A minibinder against a putative Fis-like DNA-binding protein

The target is a putative Fis-like DNA-binding protein from Gammaproteobacteria. Its site comprises two helical stretches and the loop between them, where hydrophobic side chains lie among acidic ones.

Target sequence: MESPEMRKPELTLAQADSRDTLRNCVRRSLNDFFRNLDGENVSELYDTVLAEMEIPLLEKVLEYTRGNQTRAAEMLGLNRGTLRKKLKQYGLL

Starting binder, 87 residues: SKEEEEELKEMVEYVILGAKMVGGMSQAWEEVVAMIKSPEQVRKLIEKLEEEKKKYEKKDDQRSKLAALQLRIFIKNFRRLLKEMEQ

Predicted starting complex, target first:
Amino acid sequence: MESPEMRKPELTLAQADSRDTLRNCVRRSLNDFFRNLDGENVSELYDTVLAEMEIPLLEKVLEYTRGNQTRAAEMLGLNRGTLRKKLKQYGLL
Amino acid sequence: SKEEEEELKEMVEYVILGAKMVGGMSQAWEEVVAMIKSPEQVRKLIEKLEEEKKKYEKKDDQRSKLAALQLRIFIKNFRRLLKEMEQ
Repeated sequence: MESPEMRKPELTLAQADSRDTLRNCVRRSLNDFFRNLDGENVSELYDTVLAEMEIPLLEKVLEYTRGNQTRAAEMLGLNRGTLRKKLKQYGLL
Repeated sequence: SKEEEEELKEMVEYVILGAKMVGGMSQAWEEVVAMIKSPEQVRKLIEKLEEEKKKYEKKDDQRSKLAALQLRIFIKNFRRLLKEMEQ
């Protein structure tokens, strides 16, 4: 049995759309992408979408830590070598 | 004219912006179509987009492959639009 506090009104679908959750942003972008694909073949979609997500994540964490890569790696849950490799891969160094 | 060249440049820029994004094509299409006044503008736009597509096709990185793919789709769509306008 759920507690009474868990029955409080939830945001409406319209209000949820206006808040641009990360999942919803990705869904909208991919819906548009597939809608426009027009039968074309795409073979690198996983890495393409992964890069689109990783780049802003790395940029924002570096901004937050003022360029401190050790702190950034801790926040991200990555070892420092892995972080440095991704930064080089995306040209963020 | 100078004004026509500036409008063409803007159309190309909107298309390129949309072609470089996952999920940018519908908005770019709508904005560019709203700027179109004649079939001649569409013909010139297609010509410029073919040139831009060739630049991205020469590169092997994932971002360039995405841009080339979506530019190919834009060109097909503008060719369809041109056929309808000329009927």

All structures and changes in binding described here are computed, and none has been checked by experiment.

At the outset, the binder's Val22, in a loop, and Met25 and Ser26, in helix 2, meet the target helix bearing Ser29, Asp32 and Asn36. Binder helix 4 lays Leu66, Leu69 and Gln70 against target Phe33, and pairs Arg72, Lys76 and Arg80 with the target loop's Asp38 and Glu40.

Round 1 introduces S26G/L66H/L69M/N77S, and the model expects binding far below that of the starting design. No reliable complex emerges. Glycine cannot make the side-chain hydrogen bonds of binder Ser26 to target Asp32 and Asn36, and both leucines against target Phe33 change at once, so either region could be responsible.

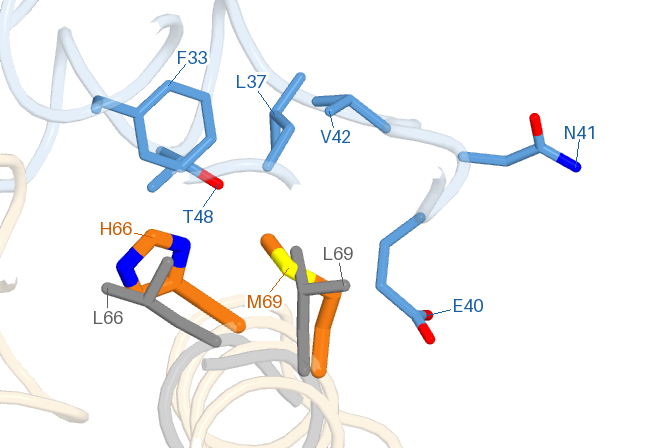
L69M and L66H near target Phe33, Val42 and Thr48, with old side chains gray, new ones orange and target residues blue. Only one of the repeated predictions is pictured each time, with dashes for its possible hydrogen bonds; some don't hold up in repeat predictions, and the text doesn't count them.

The S26R/Q62P/K65R variant of round 2 is predicted to be a much weaker binder than the starting design, which remains the current lead. Its placement is uncertain. Arginine may be too bulky for the serine's position beside target Asp32, while proline, replacing a glutamine that rests on target Asp47, may distort helix 4.

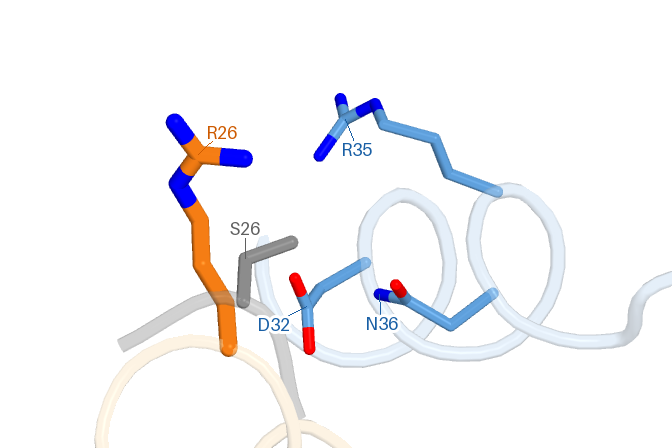
S26R beside target Asp32, Arg35 and Asn36.

In round 3, G23K/R72H/R80N should bind far less tightly than the current lead. The model finds no convincing pose. The substitutions remove the arginines that form salt bridges with target Glu40 and Asp38, and put a long side chain where a loop glycine grazes the target helix, possibly crowding it.

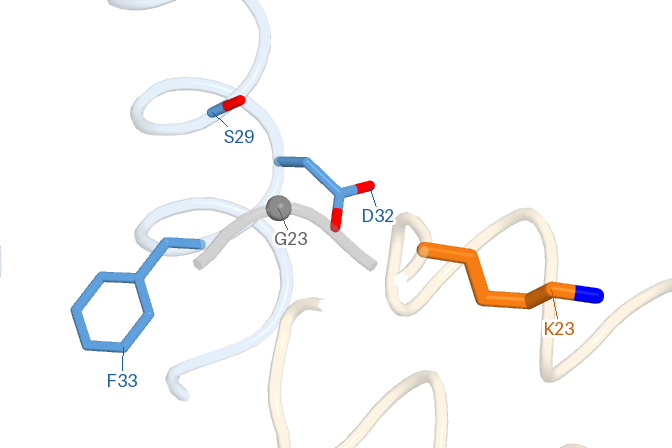
G23K, laid onto the earlier pose, near target Ser29, Asp32 and Phe33.

Given W29K/Q62N/I73A in round 4, the model expects improved binding. Binder Lys29 hydrogen-bonds to target Asn36, where tryptophan made no lasting contact, and position 62 shifts from target Asp47 to Glu44. Ala73 touches only target Leu37, whereas isoleucine also reached Asn36 and Glu40.

Elsewhere, binder Arg63 gains a salt bridge to target Glu52, Leu69 reaches target Leu37, and Lys76 settles against target Glu40 while losing its bridge to Asp38. The smaller alanine may let helix 4 seat better, although no substitution is tested alone. All three are carried forward.

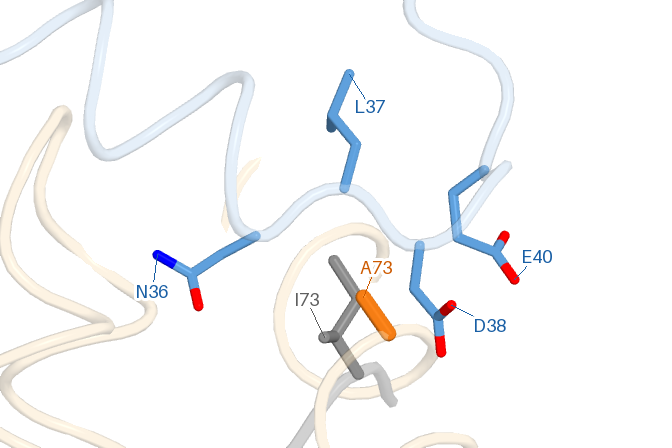
I73A beside target Asn36, Leu37 and Glu40.

Round 5's R63E/K76N/R80V variant is computed to be a far weaker binder than the current lead. No dependable pose is found. The replaced side chains formed salt bridges to target Glu52, Glu40 and Asp38, respectively, and the new glutamate may repel Glu52. Lost charge complementarity is the likely explanation.

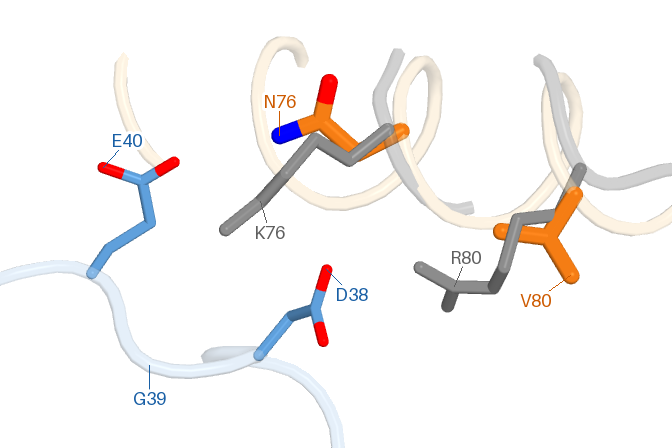
K76N and R80V near target Asp38, Gly39 and Glu40.

In round 6, K29S/A73I/K76R/R80D should bind less tightly than the current lead. Binder Arg76 bridges to both Asp38 and Glu40 of the target, and Ile73 regains contact with Glu40. However, binder position 29 loses its hydrogen bond to target Asn36, and position 80 its salt bridge to Asp38. These losses may outweigh the gains.

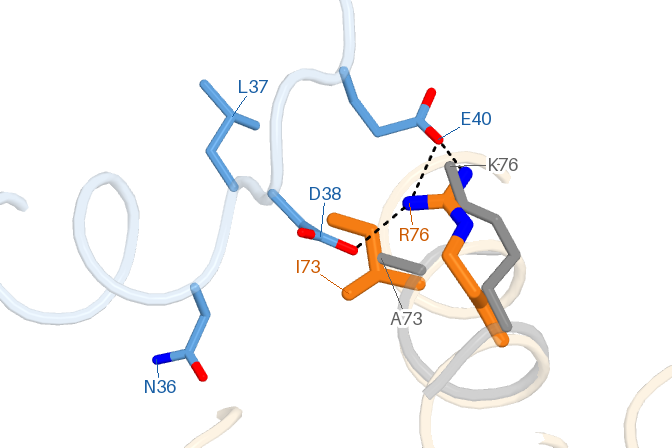
A73I and K76R near target Leu37, Asp38 and Glu40, with the old binder laid onto the new pose.

With L66H/L69V/K76L in round 7, predicted binding is diminished. Binder His66 preserves the leucine's contacts with target Phe33 and Thr48, but the shorter Val69 loses Phe33 and only skims the target loop. Leu76 gives up the lysine's salt bridge to target Glu40 and its hydrogen bond to the Asp38 backbone. A backbone hydrogen bond regained between binder Val22 and target Ser29 apparently does not compensate.

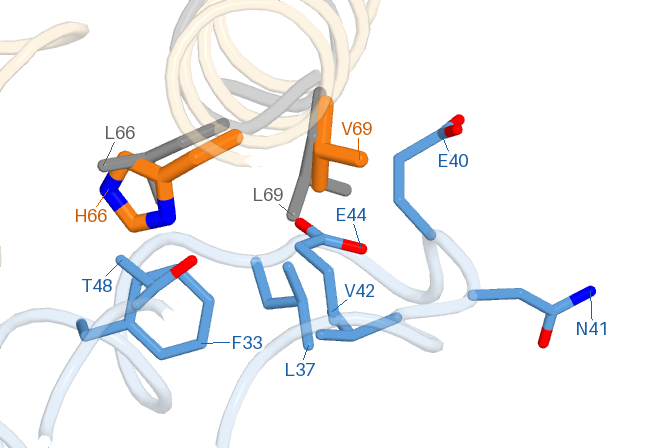
L69V and L66H near target Phe33, Leu37, Val42 and Thr48.

The K29Y/N62L/K76R variant of round 8 is modelled as a weaker binder than the current lead. Binder Leu62 adds contact with target Asp47, and Arg76 bridges target Asp38 and Glu40 while hydrogen-bonding to the loop backbone. Against this, Tyr29 loses the bond to target Asn36 and Ala73 leaves target Leu37. Added contacts in one place need not improve the whole interface.

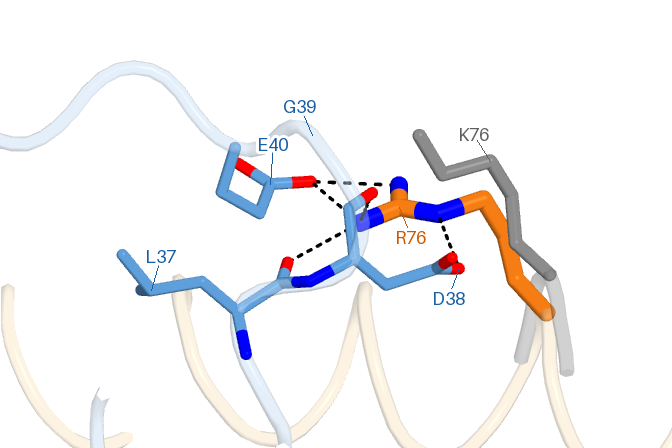
K76R beside target Leu37, Asp38 and Glu40.

In round 9, K29L/L66Y/K76R/R80M should bind much less tightly than the current lead. The binder cannot be placed reliably. Leucine and methionine cannot reproduce the polar links from binder Lys29 to target Asn36 and from Arg80 to target Asp38, and tyrosine may be too large beside target Phe33.

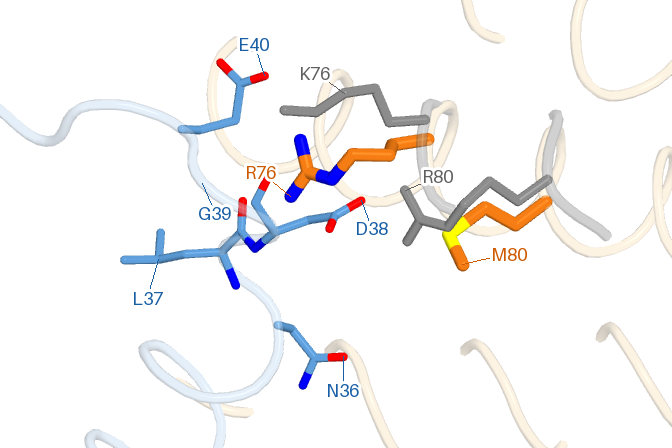
K76R and R80M, laid onto the earlier pose, near target Asp38 and Glu40.

Given K9E/V22I/S26T/A34S in round 10, the model expects better binding. Binder Val22 rested on target Ser29 alone, whereas isoleucine, one carbon larger, also reaches the hydrophobic Leu30, Phe33 and Val49. Binder Thr26 retains a hydroxyl and the hydrogen bonds to target Asp32 and Asn36, while positions 9 and 34 make no sustained contact. Fuller packing at position 22 is a plausible cause, though it is not isolated. This variant becomes the current lead.

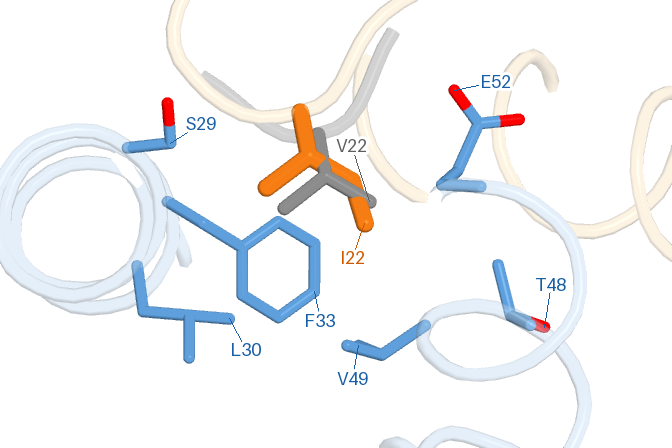
V22I among target Ser29, Leu30, Phe33 and Val49.

Round 11's K29N/K76N/R80K variant is predicted to be a much weaker binder than the current lead. Binder Lys80 maintains the salt bridge to target Asp38, but Asn29 no longer engages target Asn36. Asn76 loses Asp38 and trades a salt bridge with target Glu40 for a hydrogen bond. The short, neutral amides seem to lack the reach or charge of the lysines.

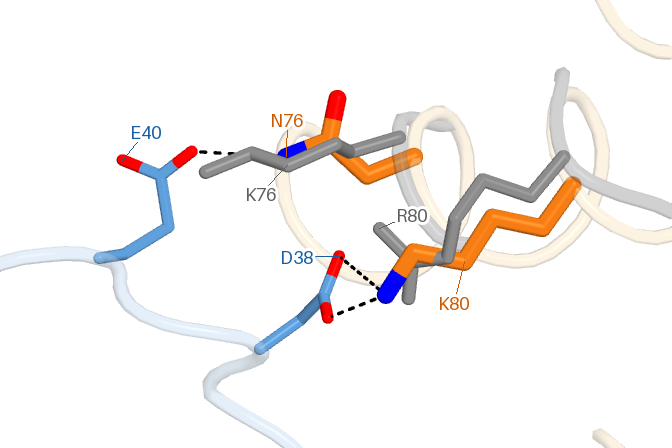
K76N and R80K near target Asp38 and Glu40, with the old binder laid onto the new pose.

In round 12, N62A/L66Y/R72Y should bind far less tightly than the current lead. With no trustworthy pose, only the old contacts offer clues. Alanine trims the side chain touching target Glu44, one tyrosine may crowd target Phe33, and the other removes the charge that binder Arg72 offered to target Glu40.

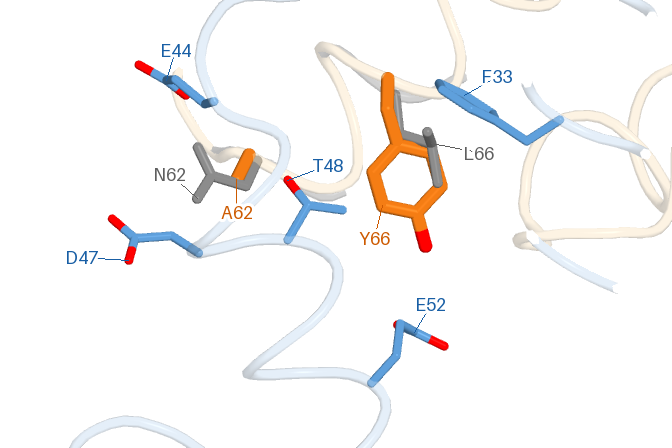
L66Y and N62A, laid onto the earlier pose, near target Phe33, Glu44 and Thr48.

With G24N/Q70F/K76S in round 13, expected binding falls sharply. The bound arrangement is unresolved. Binder Gly24 hydrogen-bonds through its backbone to target Asp32, perhaps in a geometry that suits glycine best. Phenylalanine adds bulk against target Phe33, and serine cannot replace the lysine's salt bridge to target Glu40.

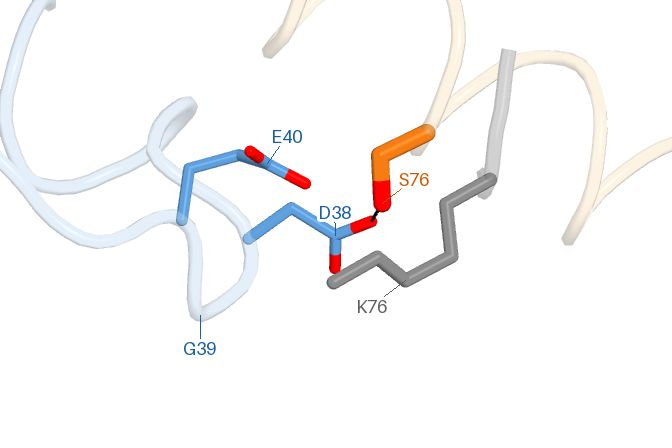
K76S beside target Asp38, Gly39 and Glu40.

The K65Y/L69H/Q70V/R72N variant of round 14 is computed to be a far weaker binder than the current lead. Binder His69 hydrogen-bonds to target Glu40 and the Asn41 backbone but abandons Phe33 and Leu37. Asn72 replaces the salt bridge to target Glu40 with a hydrogen bond. Binder Val70 still touches target Phe33, position 65 stays peripheral, and Ile22 loses target Val49. The new contacts appear to be a poor exchange for the lost packing and charge pairing.

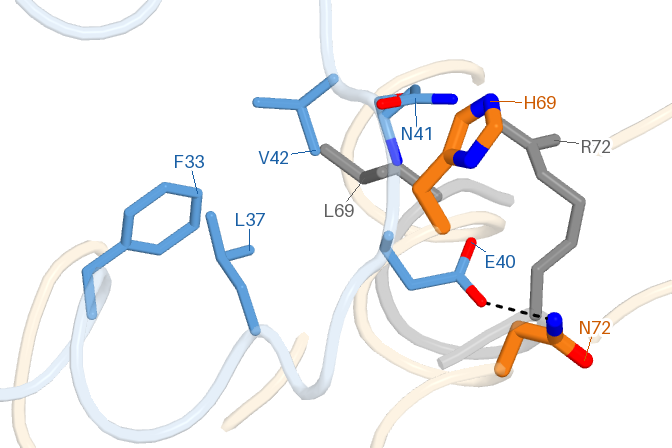
L69H and R72N near target Phe33, Leu37, Glu40 and Asn41.

In round 15, M25Q/T26D/A67V/A73I should bind less tightly than the current lead. Binder Gln25 keeps the methionine's contacts, and position 67 stays clear of the target. Asp26 gains a salt bridge to target Arg35 but brings its negative charge close to target Asp32. As Ile73 returns, binder Leu69 loses target Leu37. Repulsion and altered seating of helix 4 could both contribute.

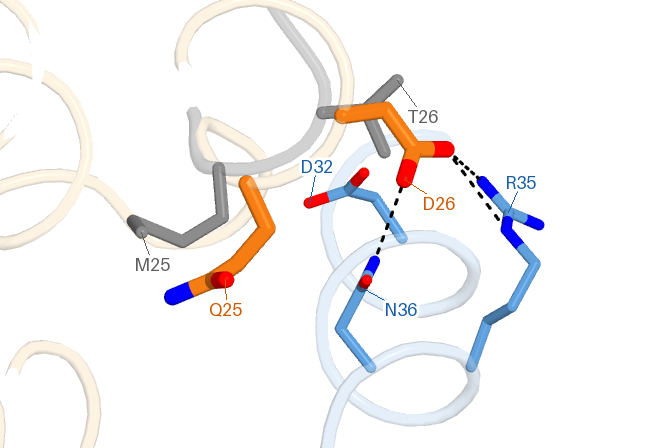
T26D and M25Q near target Asp32, Arg35 and Asn36, with the old binder laid onto the new pose.

Given L8V/M21Q/E31K in round 16, the model expects improved binding, and the substitutions are kept. They lie in the binder's helix 1, the following loop and helix 2. None touches the target consistently before or after, so the contacts do not explain the gain.

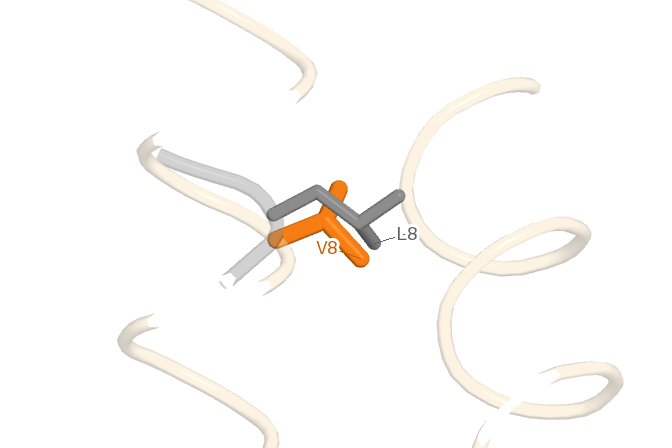
L8V, with no target residue close enough to be drawn.

The best design overall combines W29K/Q62N/I73A, K9E/V22I/S26T/A34S and L8V/M21Q/E31K. Its interface is modelled with confidence, and it is predicted to bind far better than the starting design.

Final binder: SKEEEEEVEEMVEYVILGAKQIGGMTQAKEKVVSMIKSPEQVRKLIEKLEEEKKKYEKKDDNRSKLAALQLRAFIKNFRRLLKEMEQ

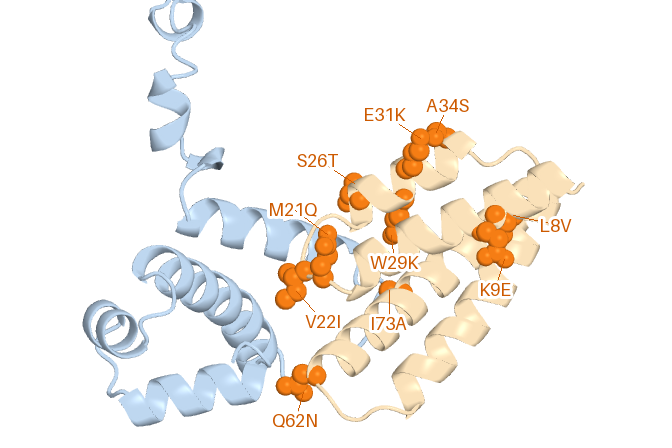
The final complex, with the target pale blue, the binder pale orange and side chains that differ from the start as orange spheres.

The predictions favor a binder with a hydrophobic center and basic side chains around it, although grouped substitutions leave each position's share uncertain. Binder Ile22 covers target Leu30, Phe33 and Val49, while Leu66, Leu69 and Gln70 also gather on Phe33. A small Ala73 goes with Leu69 reaching target Leu37. The acidic surface is best met by long, positive side chains: binder Arg72 and Lys76 for target Glu40, Arg80 for target Asp38, and Arg63 for target Glu52. Target Asp32 and Asn36 are served by the binder backbone at positions 24 to 26, a small hydroxyl side chain at 26, and lysine at 29.

The predictions argue against neutralizing or reversing those positive charges, placing an acid beside target Asp32, putting aromatic bulk at binder positions 66 or 70, and exchanging binder Leu69 for a shorter or more polar residue.